Designing a minibinder against Streptomyces coelicolor acylphosphatase

The target is acylphosphatase from Streptomyces coelicolor. Its binding site is an exposed helix with neighbouring loops, and the binder is a helical protein of 80 residues.

Target sequence: MSEDVRLVAWVRGQVQGVGFRWFTRARALELGGMSGFALNLGDGRVQVVAEGPRERCEGLLEWLRGDDTPGRVDGVTEIWDTPRGGYEGFAIR

Starting binder: RLEELRRVIRETRGASRADQLRAVIEFLKRELARATERKLMAAIIITILEEAAHGGVSEEDHNGLLQMALHFMKQQEAAQ

In silico complex, binder last:
């Protein structure tokens, strides 16, 4: 039985002011099955938190690292954790 | 097709933010009606824009939404 996971990703690069959070939400909704948020951090990074089936969260992470994002991604650091719950949909914070 | 969306955005700068988003929505609906490769993504983007046009958003979020739509069109053009 597949259980949900929690992905926390920190995205570096030219990722603020370029529609990155909004397109991340669109991609998460396209993949489906996830809840969480995308947040601009004060140091110029974007934090992405996603909870859902592992394969969906892995797909989102693969997309964050690829060439299809708005702006320019210079790197992604991630951790995997157990779900905490409490998210409705995939929000922009 | 990207330049057409840029023109729509430019021509509606004097409108309310909601009306500018509605113009972008109508553009994307026409693109969706054509044989586009990312029909599901286009539909999702349209839904996000409709929510924002209805409920209102900050100027920062408005710019983010426009950049989202422009990025989608960049991808469509690059898929040639």
């Amino acid at each position: 039985m597949s259980e949900d996971v929690r992905l926390v990703a920190w995205v570096r690069g030219q990722v603020q002011g370029v529609g990155f959070r909004w397109f991340t939400r669109a991609r998460a909704l396209e993949l489906g099955g996830m809840s969480g948020f995308a947040l601009n951090l004060g140091d110029g990074r974007v934090q992405v938190v996603a909870e859902g089936p592992r394969e969906r969260c892995e797909g989102l992470l693969e997309w964050l690292r690829g060439d299809d994002t708005p702006g320019r991604v210079d790197g992604v650091t991630e951790i995997w954790d157990t779900p905490r719950g409490g998210y409705e949909g995939f929000a922009i914070r | 097709r990207l330049e057409e969306l840029r023109r729509v955005i430019r021509e509606t700068r004097g409108a309310s933010r909601a009306d500018q988003l509605r113009a972008v929505i109508e553009f994307l609906k026409r693109e969706l009606a054509r044989a586009t490769e990312r029909k599901l993504m286009a539909a999702i983007i349209i839904t996000i824009l409709e929510e924002a046009a209805h409920g209102g958003v900050s100027e920062e979020d408005h710019n983010g939404l426009l950049q989202m739509a422009l990025h989608f069109m960049k991808q469509q053009e690059a898929a040639q």

The target helix presents aromatic Trp22 and Phe23 among charged Arg21, Arg25 and Glu30, flanked by loops at Gly17 to Gly19 and Asp68 to Pro70. All structures and outcomes here are computed, and none comes from a binding measurement. Each variant makes replacements in the parent sequence, meaning the best binder so far.

1. What does E60W/Q67V/Q75R do? It is predicted to be neutral, so the parent sequence stays. Binder Trp60 gives up a salt bridge with target Arg21 to rest against Gly17, while binder Val67 touches target Gly19 as well as Val18. Binder Arg75 trades a backbone hydrogen bond to target Asp68 for a salt bridge. These gains and losses may cancel.

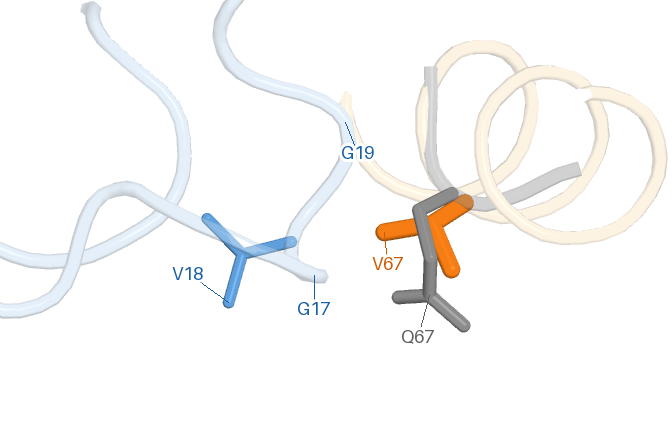
Q67V beside target Gly17, Val18 and Gly19, with the old side chain gray, the new one orange and target residues blue. Each close-up shows one of several predicted models, with close polar atoms joined by dashes; the text goes by what most predictions agree on, which may be fewer bonds.

2. How does I48M/D61Y/H71K fare? Predicted affinity falls sharply. In the parent sequence, Ile48 and Asp61 both touch target Trp22, binder Asp61 pairs with target Arg21, and binder His71 lies against target Phe23. The variant cannot be placed reliably on the target, leaving its contacts and the responsible replacement unknown.

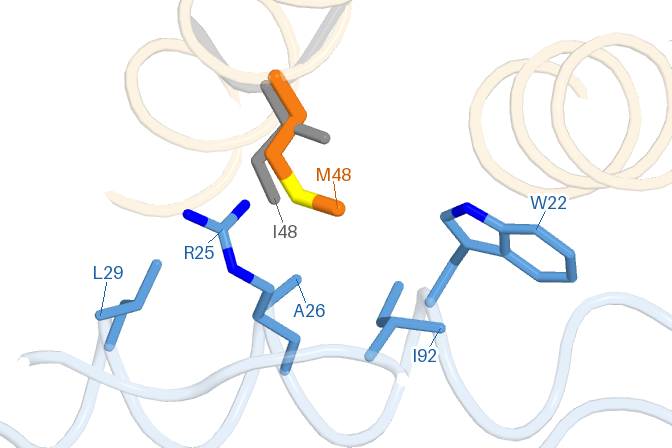
I48M near target Trp22, Arg25, Ala26 and Leu29.

3. What happens with I48M/E51D/H71Y? It is expected to hurt. Binder Met48 shifts from target Leu29 to Arg25, and binder Tyr71 adds a hydrogen bond to the backbone of target Thr69. Binder Asp51, however, loses the salt bridge to target Arg25. Aspartate may be too short to reach, although its effect is not isolated.

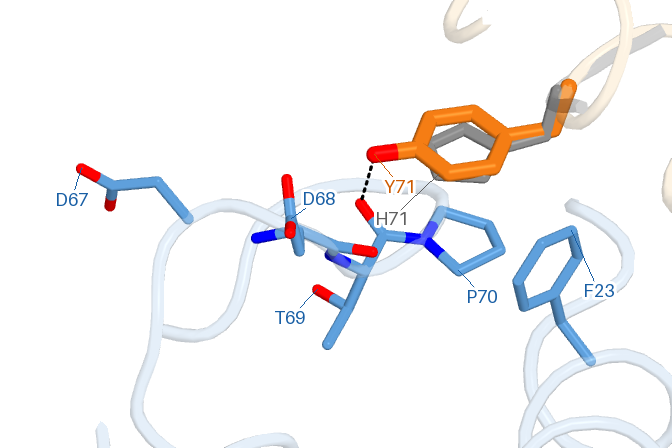
H71Y beside target Phe23, Asp68, Thr69 and Pro70.

4. Does G64M/Q67S/Q75N help? It is predicted to be strongly deleterious. Binder Met64 fills space beside target Gly17, Gly19 and Trp22, binder Ser67 only grazes target Val18, and binder Asn75 keeps the bond to target Asp68. Salt bridges from binder Glu51 and Asp61 to target Arg25 and Arg21 disappear, suggesting that the added bulk may displace the binder.

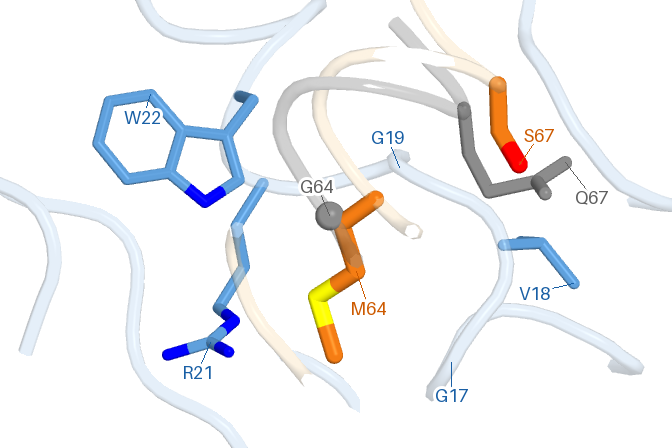
G64M and Q67S near target Gly17, Val18, Gly19 and Trp22.

5. What follows from R38W/M41G/D61E? Predicted affinity falls steeply, and no dependable complex emerges. Binder Met41 normally nestles among target Phe23, Ala26, Arg27 and Glu30. Glycine removes that side chain and tends to destabilize helices, a plausible cause, though the new tryptophan and longer acid may contribute.

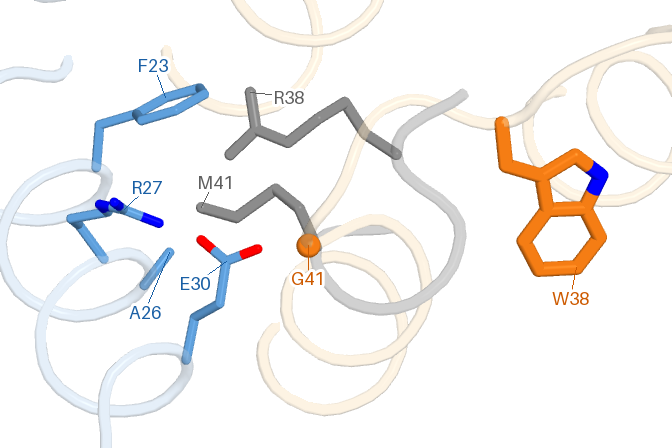
M41G and R38W with target Phe23, Ala26, Arg27 and Glu30.

6. What does H71K do alone? This replacement is predicted to be deleterious. Binder Lys71 still touches target Phe23, Thr69 and Pro70, but its hydrogen bond moves from the backbone of target Asp68 to that of Thr69. Binder Ile48 also leaves target Leu29. A flat ring may suit position 71 better than a flexible, charged chain.

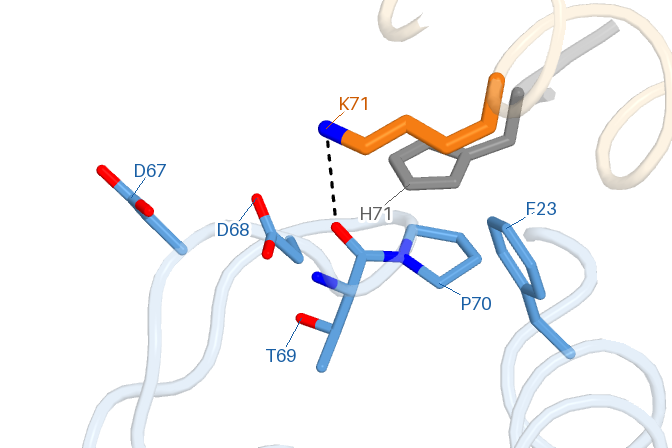
H71K beside target Phe23, Asp68, Thr69 and Pro70.

7. How does L65R compare? Predicted affinity rises slightly, and this becomes the parent sequence. Binder Arg65 lies against target Trp22 as leucine did, and arginine can interact favorably with aromatic rings. Yet it approaches the like charge of target Arg25, and binder Asp61 loses its bridge to target Arg21, so the contacts do not readily explain the gain.

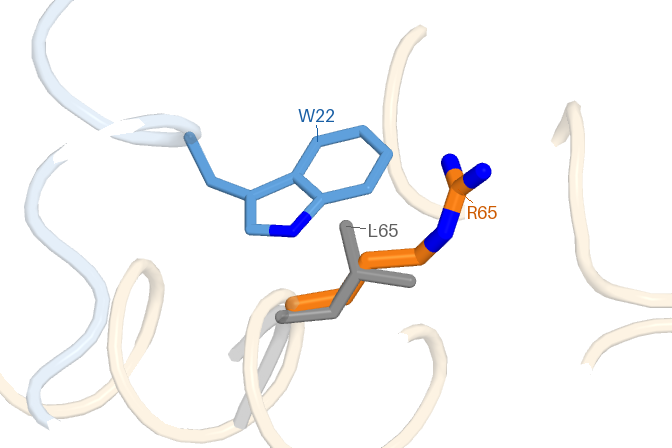
L65R next to target Trp22.

8. What is the effect of E51Y? It is expected to hurt badly, and the binding geometry becomes uncertain. Binder Glu51 forms a salt bridge with target Arg25 that uncharged tyrosine cannot reproduce. Together with the variant containing E51D, this suggests that both charge and reach matter here.

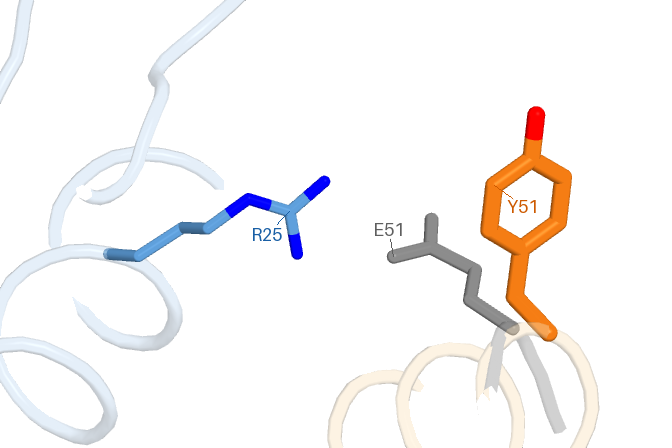
E51Y next to target Arg25.

9. And E60Y? Predicted affinity falls a long way, with no trustworthy model of the new contacts. The replacement removes the bridge from binder Glu60 to target Arg21. E60W is tolerated in the first variant, but there binder Asp61 also pairs with that arginine. In the current parent sequence it does not, so tyrosine may leave the charge without a partner.

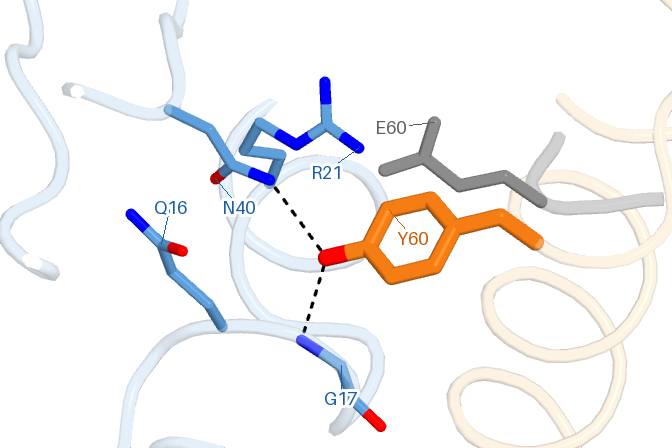
E60Y near target Gln16, Gly17, Arg21 and Asn40.

10. Does I48W suit the site? It is predicted to be highly deleterious. Binder Ile48 fits against target Trp22, Arg25 and Ala26, whereas the variant finds no convincing placement. Tryptophan is probably too large for this space between helices.

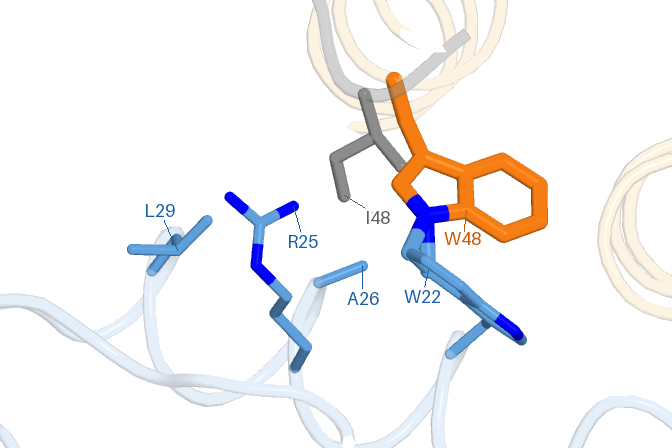
I48W among target Trp22, Arg25, Ala26 and Leu29.

11. What comes of G64D/R65L/H71F? It is predicted to be beneficial and becomes the parent sequence, undoing L65R. Where glycine made only glancing contact, binder Asp64 meets target Gly17 and Trp22, hydrogen bonds to the target's Gly19 backbone and pairs with its Arg21. Binder Asp61 regains its bridge to that arginine as Glu60 lets go. Binder Phe71 loses histidine's hydrogen bond but sits against target Phe23 and Asp68 to Pro70. A short acid and a nonpolar ring both seem well matched, though neither is tested alone.

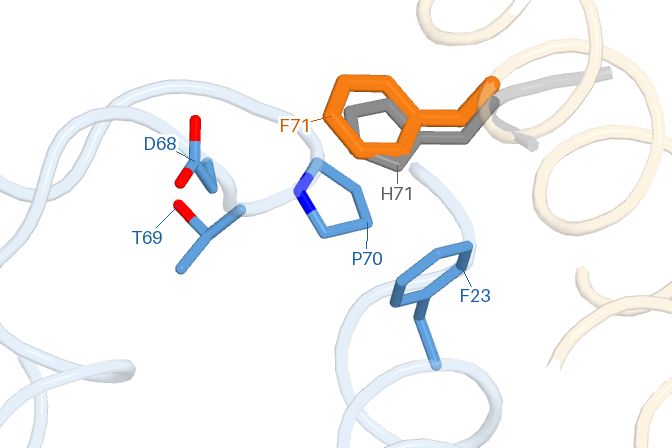
H71F beside target Phe23, Asp68, Thr69 and Pro70.

12. How does K29R/L40R/Q67K perform? Predicted affinity falls. Binder Arg40 and Lys67 add hydrogen bonds to the backbone of target Glu30 and Gly17 respectively, while binder position 29 stays off the interface. Meanwhile, binder Arg38 loses a salt bridge to target Glu30, and binder Asp64 loses its bond to target Gly19. The losses may outweigh the gains.

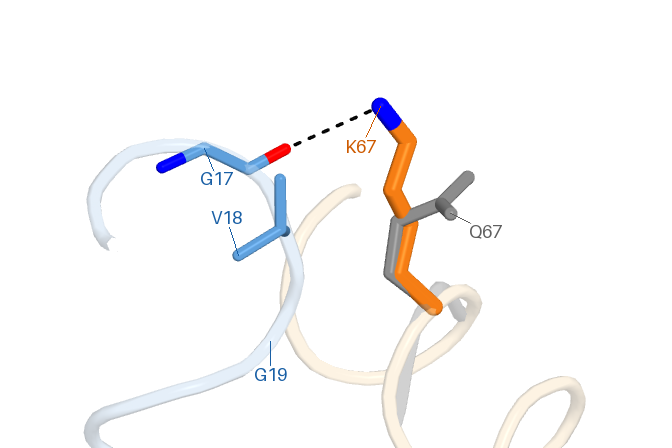
Q67K near target Gly17, Val18 and Gly19.

13. What does A42L/M68L/F71H bring? Predicted affinity holds about level, and the parent sequence is kept. Binder Leu42 makes no lasting contact, and binder Leu68 covers target Trp22 and Phe23 as methionine does. Binder His71 recovers its bond to the backbone of target Asp68. Either ring appears acceptable at 71, hinting that Asp64 matters more in the eleventh variant.

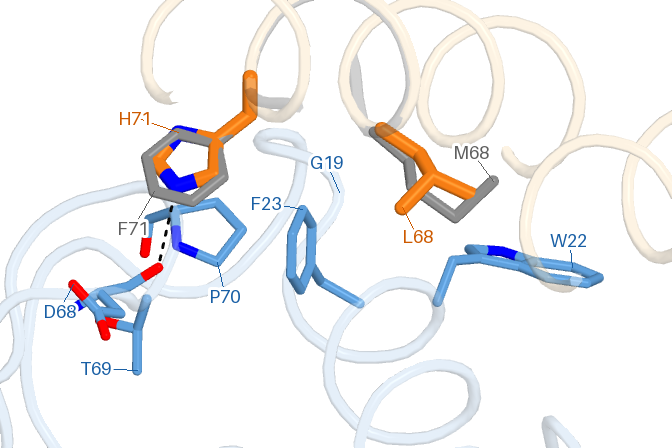
F71H and M68L with target Trp22, Phe23, Asp68 and Pro70.

14. Does N63Q help? It is predicted to be neutral and is not carried forward. Neither amide engages the target steadily. The bridge from binder Arg38 to target Glu30 disappears at no evident cost, suggesting that it is dispensable.

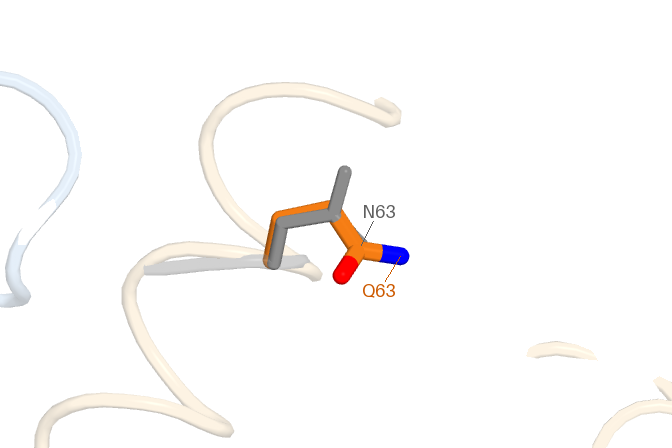
N63Q, with no target residue near enough to be drawn.

15. What happens with D61N/D64T/Q67V? This combination is expected to hurt greatly. Binder Asn61 and Thr64 still contact target Trp22, and binder Val67 still meets target Val18, but both salt bridges to target Arg21 vanish. Since Q67V also occurs in a neutral variant, removing the acids is the likelier cause.

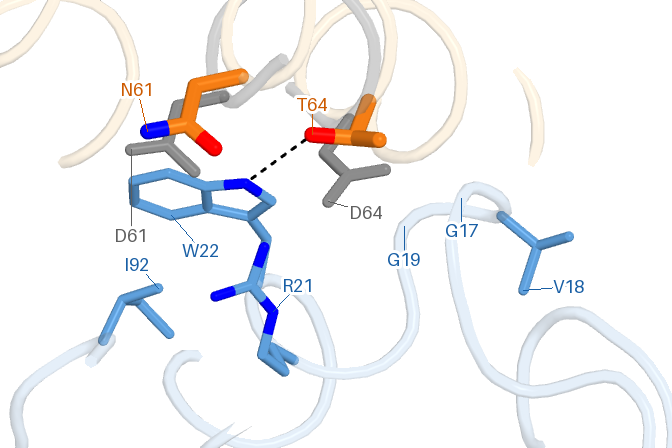
D64T and D61N near target Gly17, Gly19, Arg21 and Trp22.

16. How does R34G/L40R/Q67K fare? Predicted affinity rises, making this the parent sequence. Binder Arg40 and Lys67 again donate hydrogen bonds to the backbone of target Glu30 and Gly17, and binder Ile45 now reaches target Phe23. The twelfth variant shares L40R/Q67K but carries K29R in place of R34G. Neither of those binder positions contacts the target steadily, so the difference is presumably indirect. Glycine may let the loop around position 34 settle differently.

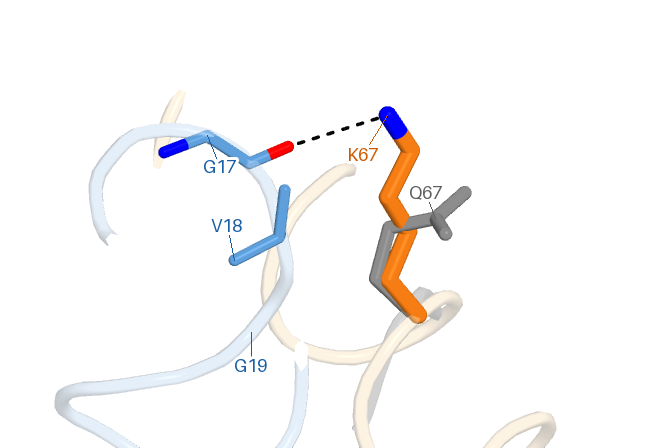
Q67K beside target Gly17, Val18 and Gly19.

17. What is the effect of I48V/M68F/F71I? It is predicted to be strongly deleterious. The smaller binder Val48 loses target Ala26, and binder Ile71 leaves target Phe23, Asp68 and Thr69, touching only Val18 and Pro70. Binder Phe68 retains both aromatic partners, but binder Met41 parts from target Phe23 and Glu30. Poorer packing along the target helix is a likely explanation.

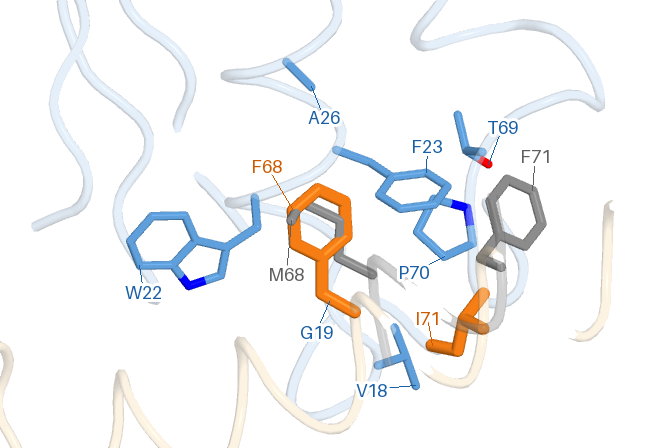
F71I and M68F with target Val18, Trp22, Phe23 and Pro70.

The best design overall is the sixteenth variant, which differs from the start by R34G/L40R/G64D/Q67K/H71F and has far higher predicted affinity.

Final binder: RLEELRRVIRETRGASRADQLRAVIEFLKRELAGATERKRMAAIIITILEEAAHGGVSEEDHNDLLKMALFFMKQQEAAQ

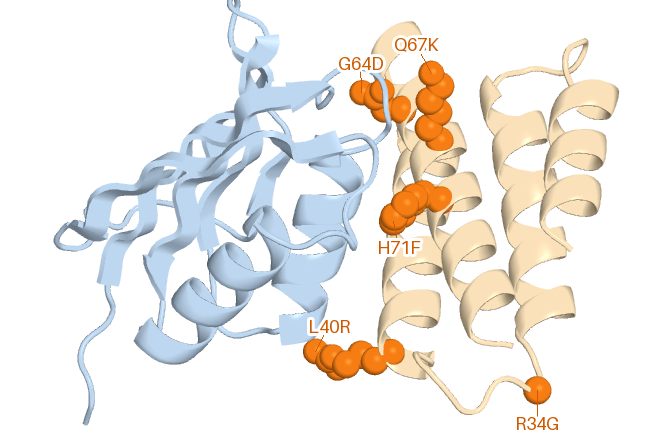
The final complex, with the target pale blue, the binder pale orange and side chains that differ from the start as orange spheres.

What does this target want from a binder? The predictions favor a closely fitted nonpolar surface over target Trp22, Phe23 and Ala26, supplied by binder Met41, Ile44, Ile45, Ile48, Leu65, Met68, Phe71 and Phe72. Binder position 71 appears to accept phenylalanine or histidine, 68 methionine or leucine, and 65 leucine or arginine.

Around that surface, they favor acids facing the arginines: binder Glu51 for target Arg25, and binder Asp61 and Asp64 for target Arg21. At the edges, binder Arg40 and Lys67 reach the target backbone, although their predicted benefit appears only alongside R34G. The predictions argue against leaving either target arginine unpaired or putting tryptophan at binder position 48. Less certainly, because these replacements come in groups, they also disfavor glycine at 41, methionine at 64 and isoleucine at 71.